# Mutations at the interface between a minibinder and a methyltransferase

The surface covered by the binder, on a methyltransferase from Actinomycetes, comprised the edge of a β-sheet, the largely nonpolar face of that sheet, and neighbouring helices and loops. The 64-residue minibinder paired its first strand with the edge and laid its helix across the face. All structures and effects on binding described here were computed predictions, presumably reasonable but never measured.

Target sequence: MVAALRPGGWLLVEDADTELQPLACLDEIGPAQRRANRLRRAVRELMTRRGADLRYGRTLPRALRAAGLVDVTAAGCFPVGGVACDRLETATVRMVRGELLAAGLANDVEIDAHLAAVDAGELDLTLAPLISAWGRRPG

Starting binder sequence: MIEYYDEEEVEYAPPPSDDEFYKERLRAWIKYFKKLGARDFIIVVSFDGGNPKVSIAFTFREDD

Predicted structure:
């Protein structure tokens, strides 16, 4: 990747750091929020079983420096609430639904109830923190 | 402009490239580097935890 840049060119890499903040709902005030957090835990378990590194985002600044980039900096994005968070939660749960069921990590009743609560706008859902790191090829 | 796409499908990770949130983030990063005056940049967005990797790459190189 770095070899594709001209001297003075920039590389940005962005990836999640799910372990930095693993909850779906930060304010676990009631049963709907607890259900959301159980489902997020189940999704994280599936990701781990399939070889995902849930702490990968935090390593990006070091990886860029190890690749020889300079002026390396990073920033995080941690959305809480809003339509984007709702859409991504729904998309994620639907994508992994079959495997959650097959693994016994969730059941149809709790998944349906969760998706209904998301559709109704009843939750302040988070995304996993995204870490973006960028650096410049020397020259 | 040179565009580069490197996608490896990860069956159990959300595909970040399909969501408008990640597309908007990509557009914002493109705007940032153009405003910075960068004439050559690559942006790689992944949501796979590094292994196995699913990523979208955007490459920009200004013609002289």
């Amino acid at each position: 990747m770095v070899a594709a840049l001209r001297p003075g060119g920039w590389l940005l890499v962005e990836d999640a750091d799910t372990e930095l903040q693993p909850l779906a709902c930060l304010d676990e005030i009631g049963p709907a929020q607890r259900r959301a957090n159980r489902l997020r835990r189940a999704v994280r378990e599936l990701m781990t079983r399939r070889g995902a590194d849930l702490r990968y985002g935090r390593t990006l600044p070091r990886a860029l420096r190890a690749a020889g980039l300079v002026d390396v900096t990073a920033a995080g994005c941690f959305p809480v609430g809003g339509v984007a968070c709702d859409r991504l939660e729904t998309a994620t749960v639907r994508m992994v639904r079959g495997e959650l069921l097959a693994a016994g990590l969730a059941n149809d009743v709790e998944i349906d109830a969760h998706l209904a609560a998301v559709d109704a706008g009843e939750l302040d859902l988070t995304l996993a923190p995204l870490i973006s790191a960028w650096g410049r090829r020397p020259g | 402009m040179i565009e580069y796409y490197d996608e490896e499908e990860v069956e159990y990770a959300p595909p970040p490239s399909d969501d408008e949130f990640y597309k908007e983030r990509l557009r914002a990063w493109i705007k940032y580097f153009k405003k910075l005056g960068a004439r050559d940049f690559i942006i790689v967005v992944s949501f796979d935890g590094g292994n196995p990797k699913v990523s979208i790459a955007f490459t920009f190189r200004e013609d002289d």

Every mutation was made in the binder, and each variant was built on, and compared with, the best design so far.

## 1. p.Phe21Gln

With p.Phe21Gln, the binder was predicted to bind far less strongly. Phe21, on the binder helix, had nestled among target Pro79, Ala84, Leu88, Leu127 and Leu130. The variant could not be placed reliably on the target, presumably because a polar amide was a poor substitute for a ring in this hydrophobic pocket.

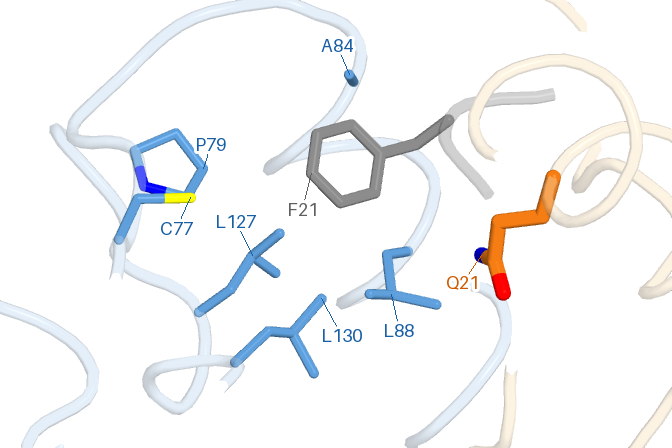
The p.Phe21Gln site with target Pro79, Ala84, Leu88, Leu127 and Leu130, showing the old side chain in gray, the new one in orange and target residues in blue. Each close-up shows one of several predicted models, with close polar atoms joined by dashes; the discussion ignores those that don't recur across predictions.

## 2. p.Arg61Glu

In the modelled complex, p.Arg61Glu was a strongly affinity-reducing change. Arg61, on the binder's second strand, had hydrogen-bonded to the backbone of target Ala4 and rested against target Arg6 despite their like charges. Glutamate formed a salt bridge with Arg6 but gave up the hydrogen bond and packing, while binder Arg25, Asp40 and Ile42 also lost contacts. These losses may have outweighed the better charge match.

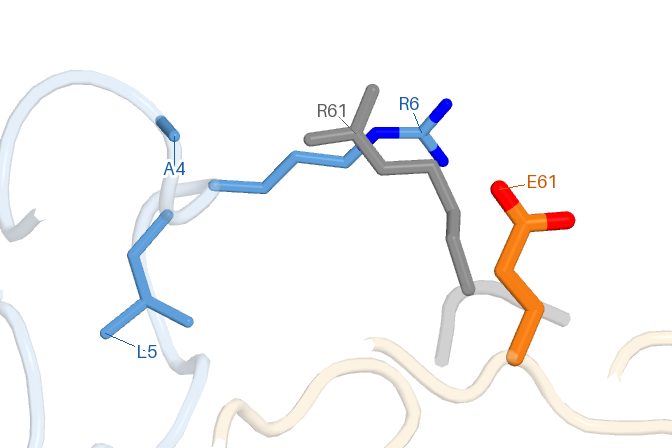
The p.Arg61Glu site beside target Ala4, Leu5 and Arg6.

## 3. p.Tyr12Pro and p.Leu36Ile

The variant combining p.Tyr12Pro and p.Leu36Ile was expected to bind about as tightly as the best design so far. Binder loop position 12 made no lasting target contact with either residue, and at helix position 36 isoleucine met target Trp10 as its isomer had. Neither mutation was kept.

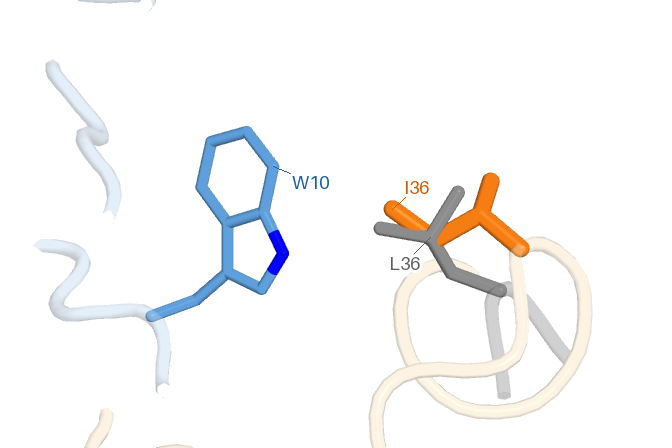
The p.Leu36Ile site beside target Trp10.

## 4. p.Tyr32Trp and p.Ala38Tyr

Together, p.Tyr32Trp and p.Ala38Tyr made little difference to predicted binding and were not retained. Binder helix residues 32 and 33 lost contact with target Trp134 and Trp10, respectively. However, Tyr38 in the binder loop settled against Trp10, which alanine had only grazed, and binder Asp63 gained a salt bridge with target Arg6. Gains and losses possibly cancelled.

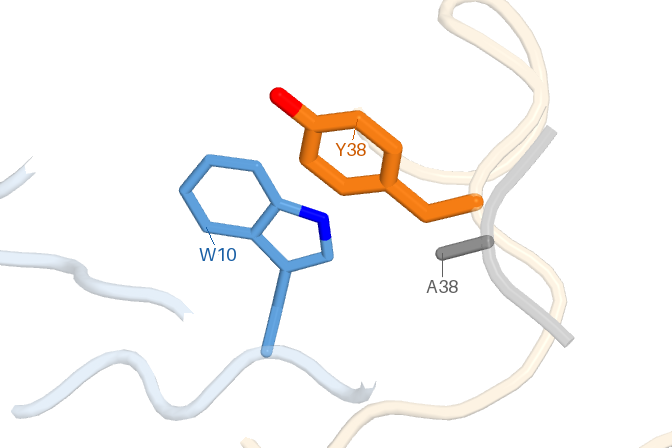
The p.Ala38Tyr site with target Trp10.

## 5. p.Phe33Asn

With p.Phe33Asn, the binder was predicted to bind much less strongly. Phe33, on the binder helix, had covered target Trp10, Leu12 and Trp134. No dependable complex emerged with asparagine, which was probably too small and polar for this part of the sheet.

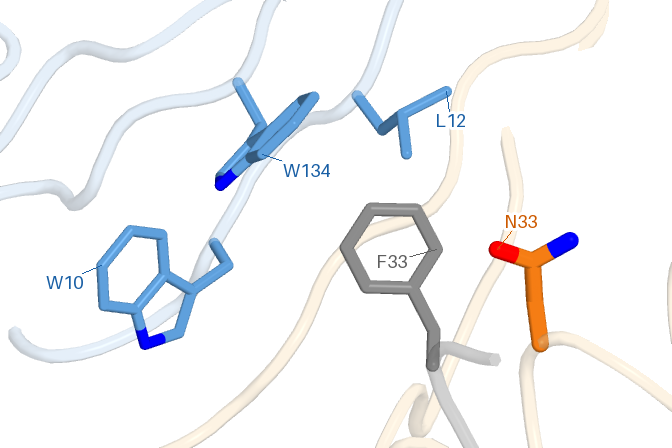
The p.Phe33Asn site with target Trp10, Leu12 and Trp134.

## 6. p.Asp40Pro

The p.Asp40Pro mutation was computed to be affinity-reducing. Asp40, on the binder's first strand, had formed a salt bridge with target Arg6 and hydrogen bonds to the backbones of target Arg6 and Trp10. Proline held none of these, and the binder shifted. Its constrained ring and missing amide hydrogen probably suited strand pairing poorly.

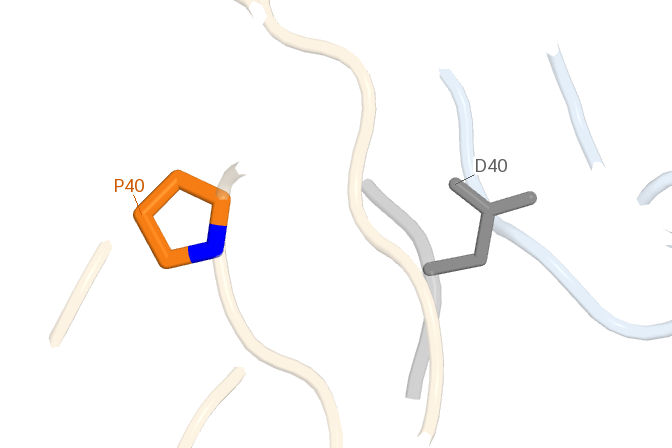
The p.Asp40Pro site, with the old binder superimposed on the new placement and no target residue near enough to draw.

## 7. p.Tyr22Ile and p.Ile42Leu

The variant carrying p.Tyr22Ile and p.Ile42Leu was expected to bind far more weakly. Tyr22 on the binder helix had touched target Leu88. Ile42 on the first strand had contacted target Met1, Ala4, Leu5 and Leu11 while pairing with the backbone of target Trp10 and Leu12. No reliable arrangement was found, and the effects of the two changes in shape could not be separated.

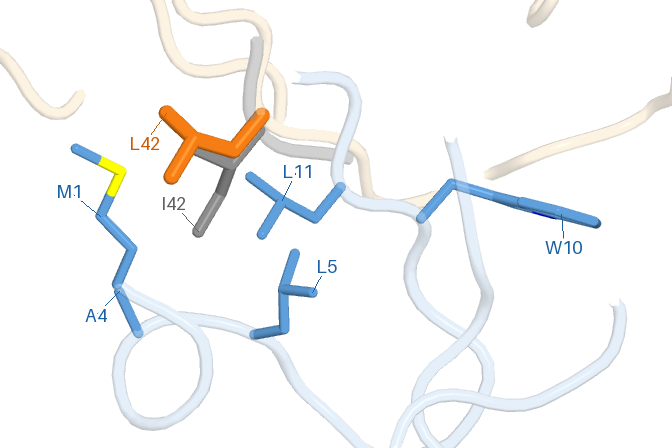
The p.Ile42Leu site among target Met1, Ala4, Leu5, Trp10 and Leu11.

## 8. p.Trp29Leu

The p.Trp29Leu mutation impaired predicted binding. Trp29, on the binder helix, had spanned target Leu12, Ser132 and Trp134 and donated a hydrogen bond to target Glu14. Leucine kept only the Leu12 contact and the binder moved, suggesting that the broad indole ring had helped to seat the helix.

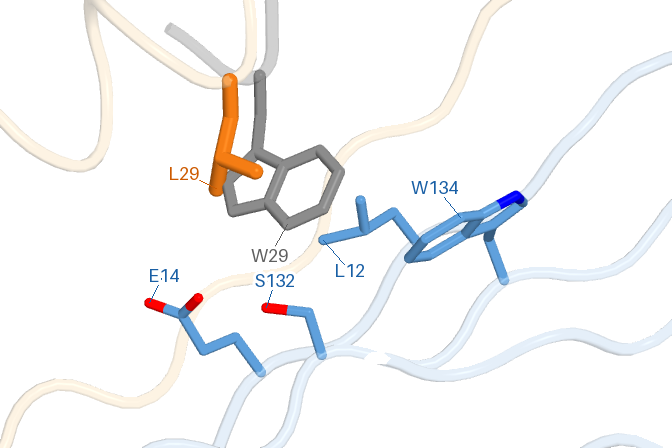
The p.Trp29Leu site with target Leu12, Glu14, Ser132 and Trp134.

## 9. p.Asp40Glu

With p.Asp40Glu, the binder was predicted to bind more strongly, and this variant became the best design so far. Glutamate preserved the strand's hydrogen bonds to the backbones of target Arg6 and Trp10 and now lay against Arg6, although the salt bridge and some packing elsewhere disappeared. Its extra methylene may have improved the fit, but the contacts did not clearly explain the gain.

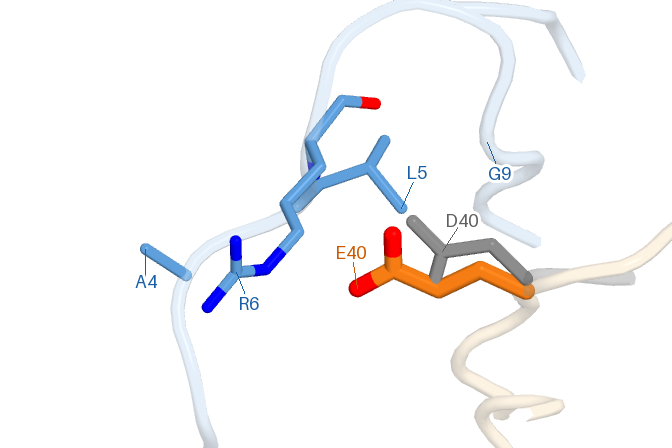
The p.Asp40Glu site beside target Ala4, Leu5, Arg6 and Gly9.

## 10. p.Trp29Phe

In the modelled complex, p.Trp29Phe was a strongly affinity-reducing change. Phenylalanine still reached target Leu12 and Ser132 from the helix, but lost target Trp134 and the hydrogen bond to target Glu14. Leucine had shared both losses, which suggested that tryptophan's size or ring NH mattered beyond simple hydrophobicity.

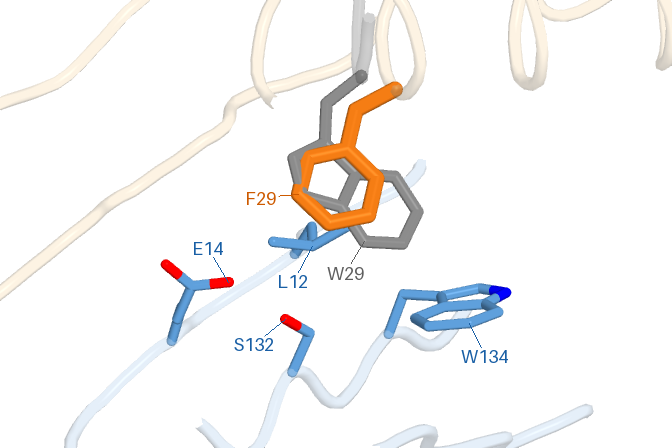
The p.Trp29Phe site with target Leu12, Glu14, Ser132 and Trp134.

## 11. p.Arg61Lys

The p.Arg61Lys variant was expected to bind far more weakly than the best design so far. Lysine left a positive charge near target Arg6 without resting against it. Since glutamate had also lost this packing, arginine's flat guanidinium group may have mattered more than its charge.

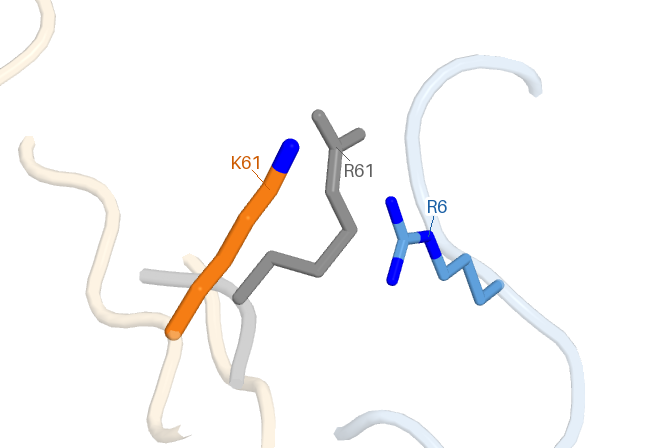
The p.Arg61Lys site beside target Arg6.

## 12. p.Glu11Phe

The p.Glu11Phe mutation severely impaired predicted binding. Neither residue at this binder loop position engaged the target consistently, yet the binder shifted, and its Ser46 and Gly50 lost contact with target Asp15. The contacts at the mutated site offered no explanation.

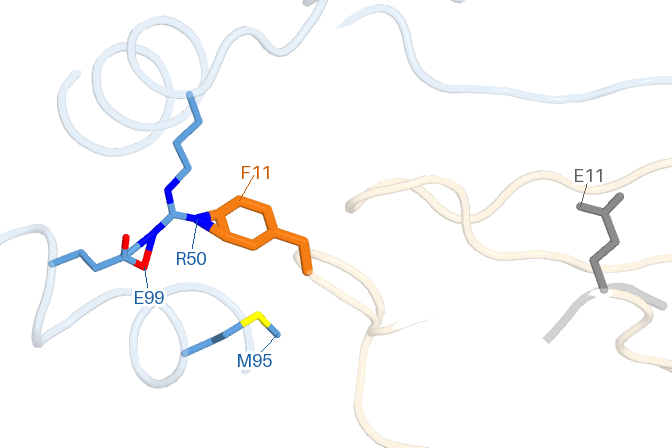
The p.Glu11Phe site with target Arg50, Met95 and Glu99, the old binder superimposed on the new placement.

## 13. p.Phe41Lys and p.Ile42Val

With p.Phe41Lys and p.Ile42Val, the binder was predicted to bind much less strongly. On its first strand, Phe41 had leaned on target Trp10, and Ile42 on target Leu5 and Leu11. The variant gave no trustworthy complex. A new charge beside the tryptophan, reduced nonpolar bulk at position 42, or both could have been responsible.

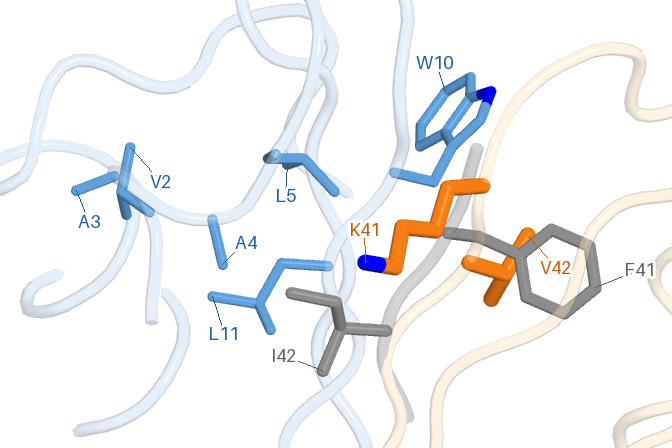
The p.Phe41Lys and p.Ile42Val sites with target Ala4, Leu5, Trp10 and Leu11.

## 14. p.Ser46Leu and p.Asp48Glu

The combination of p.Ser46Leu and p.Asp48Glu was computed to be affinity-enhancing, and both were carried forward. On the binder's first strand, Leu46 kept serine's backbone pairing with target Glu14 and contact with Asp15, and additionally reached target Val13 and Tyr56. In the following loop, where aspartate had only brushed the target, the longer Glu48 formed a salt bridge with target Arg50. Either the nonpolar packing or the charge pair could have supplied the gain.

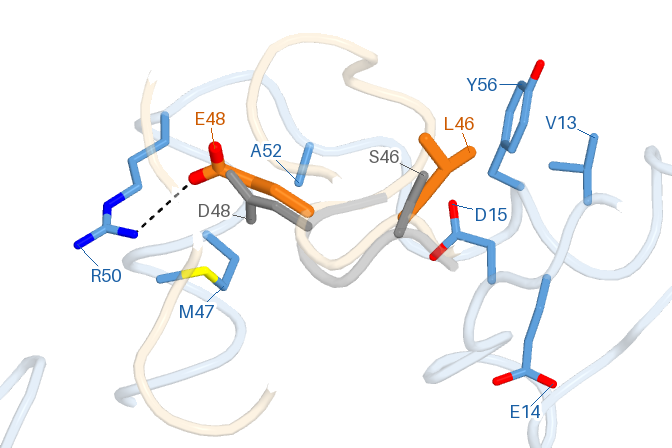
The p.Ser46Leu and p.Asp48Glu sites with target Val13, Glu14, Asp15, Arg50 and Tyr56.

## 15. p.Phe21Leu and p.Glu40Met

The variant with p.Phe21Leu and p.Glu40Met was expected to bind far more weakly. Binder Leu21 scarcely reached target Ala84 and Leu127 in the pocket that phenylalanine had filled. Binder Met40 retained packing and strand pairing but lost the hydrogen bond to the backbone of target Arg6. An underfilled pocket was a plausible cause, although neither mutation was tested alone.

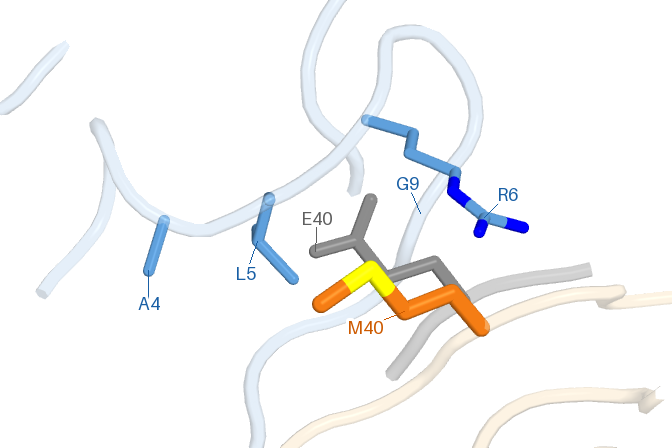
The p.Glu40Met site beside target Ala4, Leu5, Arg6 and Gly9.

## 16. p.Glu40Asp and p.Arg61Asp

Together, p.Glu40Asp and p.Arg61Asp greatly impaired predicted binding. Binder Glu40 and Arg61 had both lain against target Arg6, and with two short aspartates the binder's placement became uncertain. This agreed with the earlier preferences for glutamate at 40 and arginine at 61, without showing which mattered more.

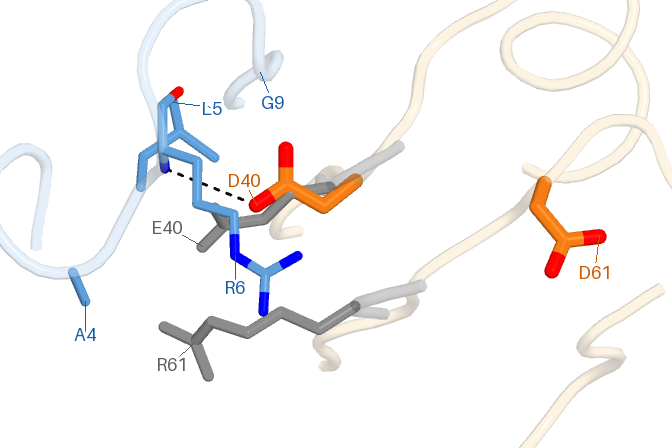
The p.Glu40Asp and p.Arg61Asp sites with target Ala4, Leu5, Arg6 and Gly9.

## 17. p.Tyr32Phe and p.Val44Ile

With p.Tyr32Phe and p.Val44Ile, the binder was predicted to bind more strongly, and both were kept. Phe32 on its helix maintained contact with target Trp134 without the hydroxyl. Ile44 on its first strand preserved backbone pairing with target Leu12 and Glu14 but met target Leu11 instead of Met1, while binder Pro16 gained contact with target Ala91. Closer nonpolar packing probably helped, though neither mutation could be credited alone.

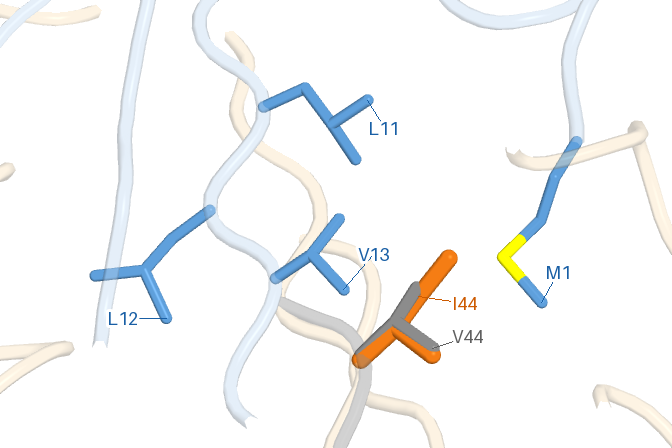
The p.Val44Ile site with target Met1, Leu11, Leu12 and Val13.

## The resulting design and the target's preferences

The best design overall carried p.Tyr32Phe, p.Asp40Glu, p.Val44Ile, p.Ser46Leu and p.Asp48Glu, and its predicted binding was far better than that of the starting design.

Final binder sequence: MIEYYDEEEVEYAPPPSDDEFYKERLRAWIKFFKKLGAREFIIIVLFEGGNPKVSIAFTFREDD

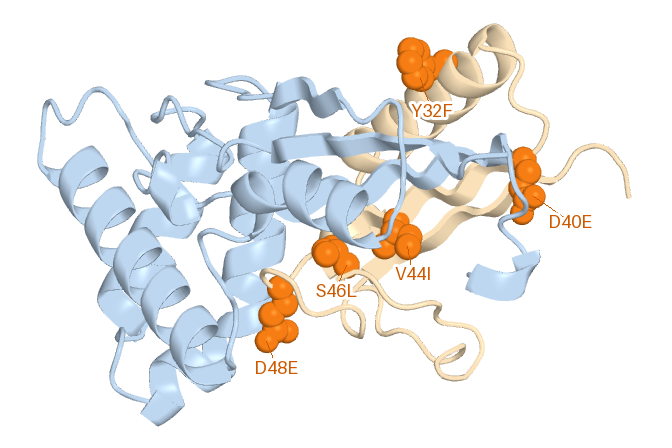
The whole final complex, with the target in pale blue, the binder in pale orange and side chains that differ from the start as orange spheres.

On the binder helix, the predictions favored large aromatic side chains: Phe21 in the pocket around target Leu88, and Trp29 and Phe33 over target Leu12 and Trp134. Along the first strand, they favored unbroken backbone pairing with target Trp10, Leu12 and Glu14, supported by nonpolar residues at binder positions 41, 42, 44 and 46. At either end, they favored long charged side chains, with binder Glu40 and Arg61 beside target Arg6 and binder Glu48 reaching target Arg50. The evidence for positions 41, 42, 44, 46 and 48 came only from paired mutations, as did the apparent tolerance at 32 and 36.

The predictions disfavored smaller or polar replacements at binder positions 21, 29 and 33, proline at 40 and phenylalanine at 11. They also argued against replacing binder Arg61, even with a residue that conserved its charge or offered a salt bridge.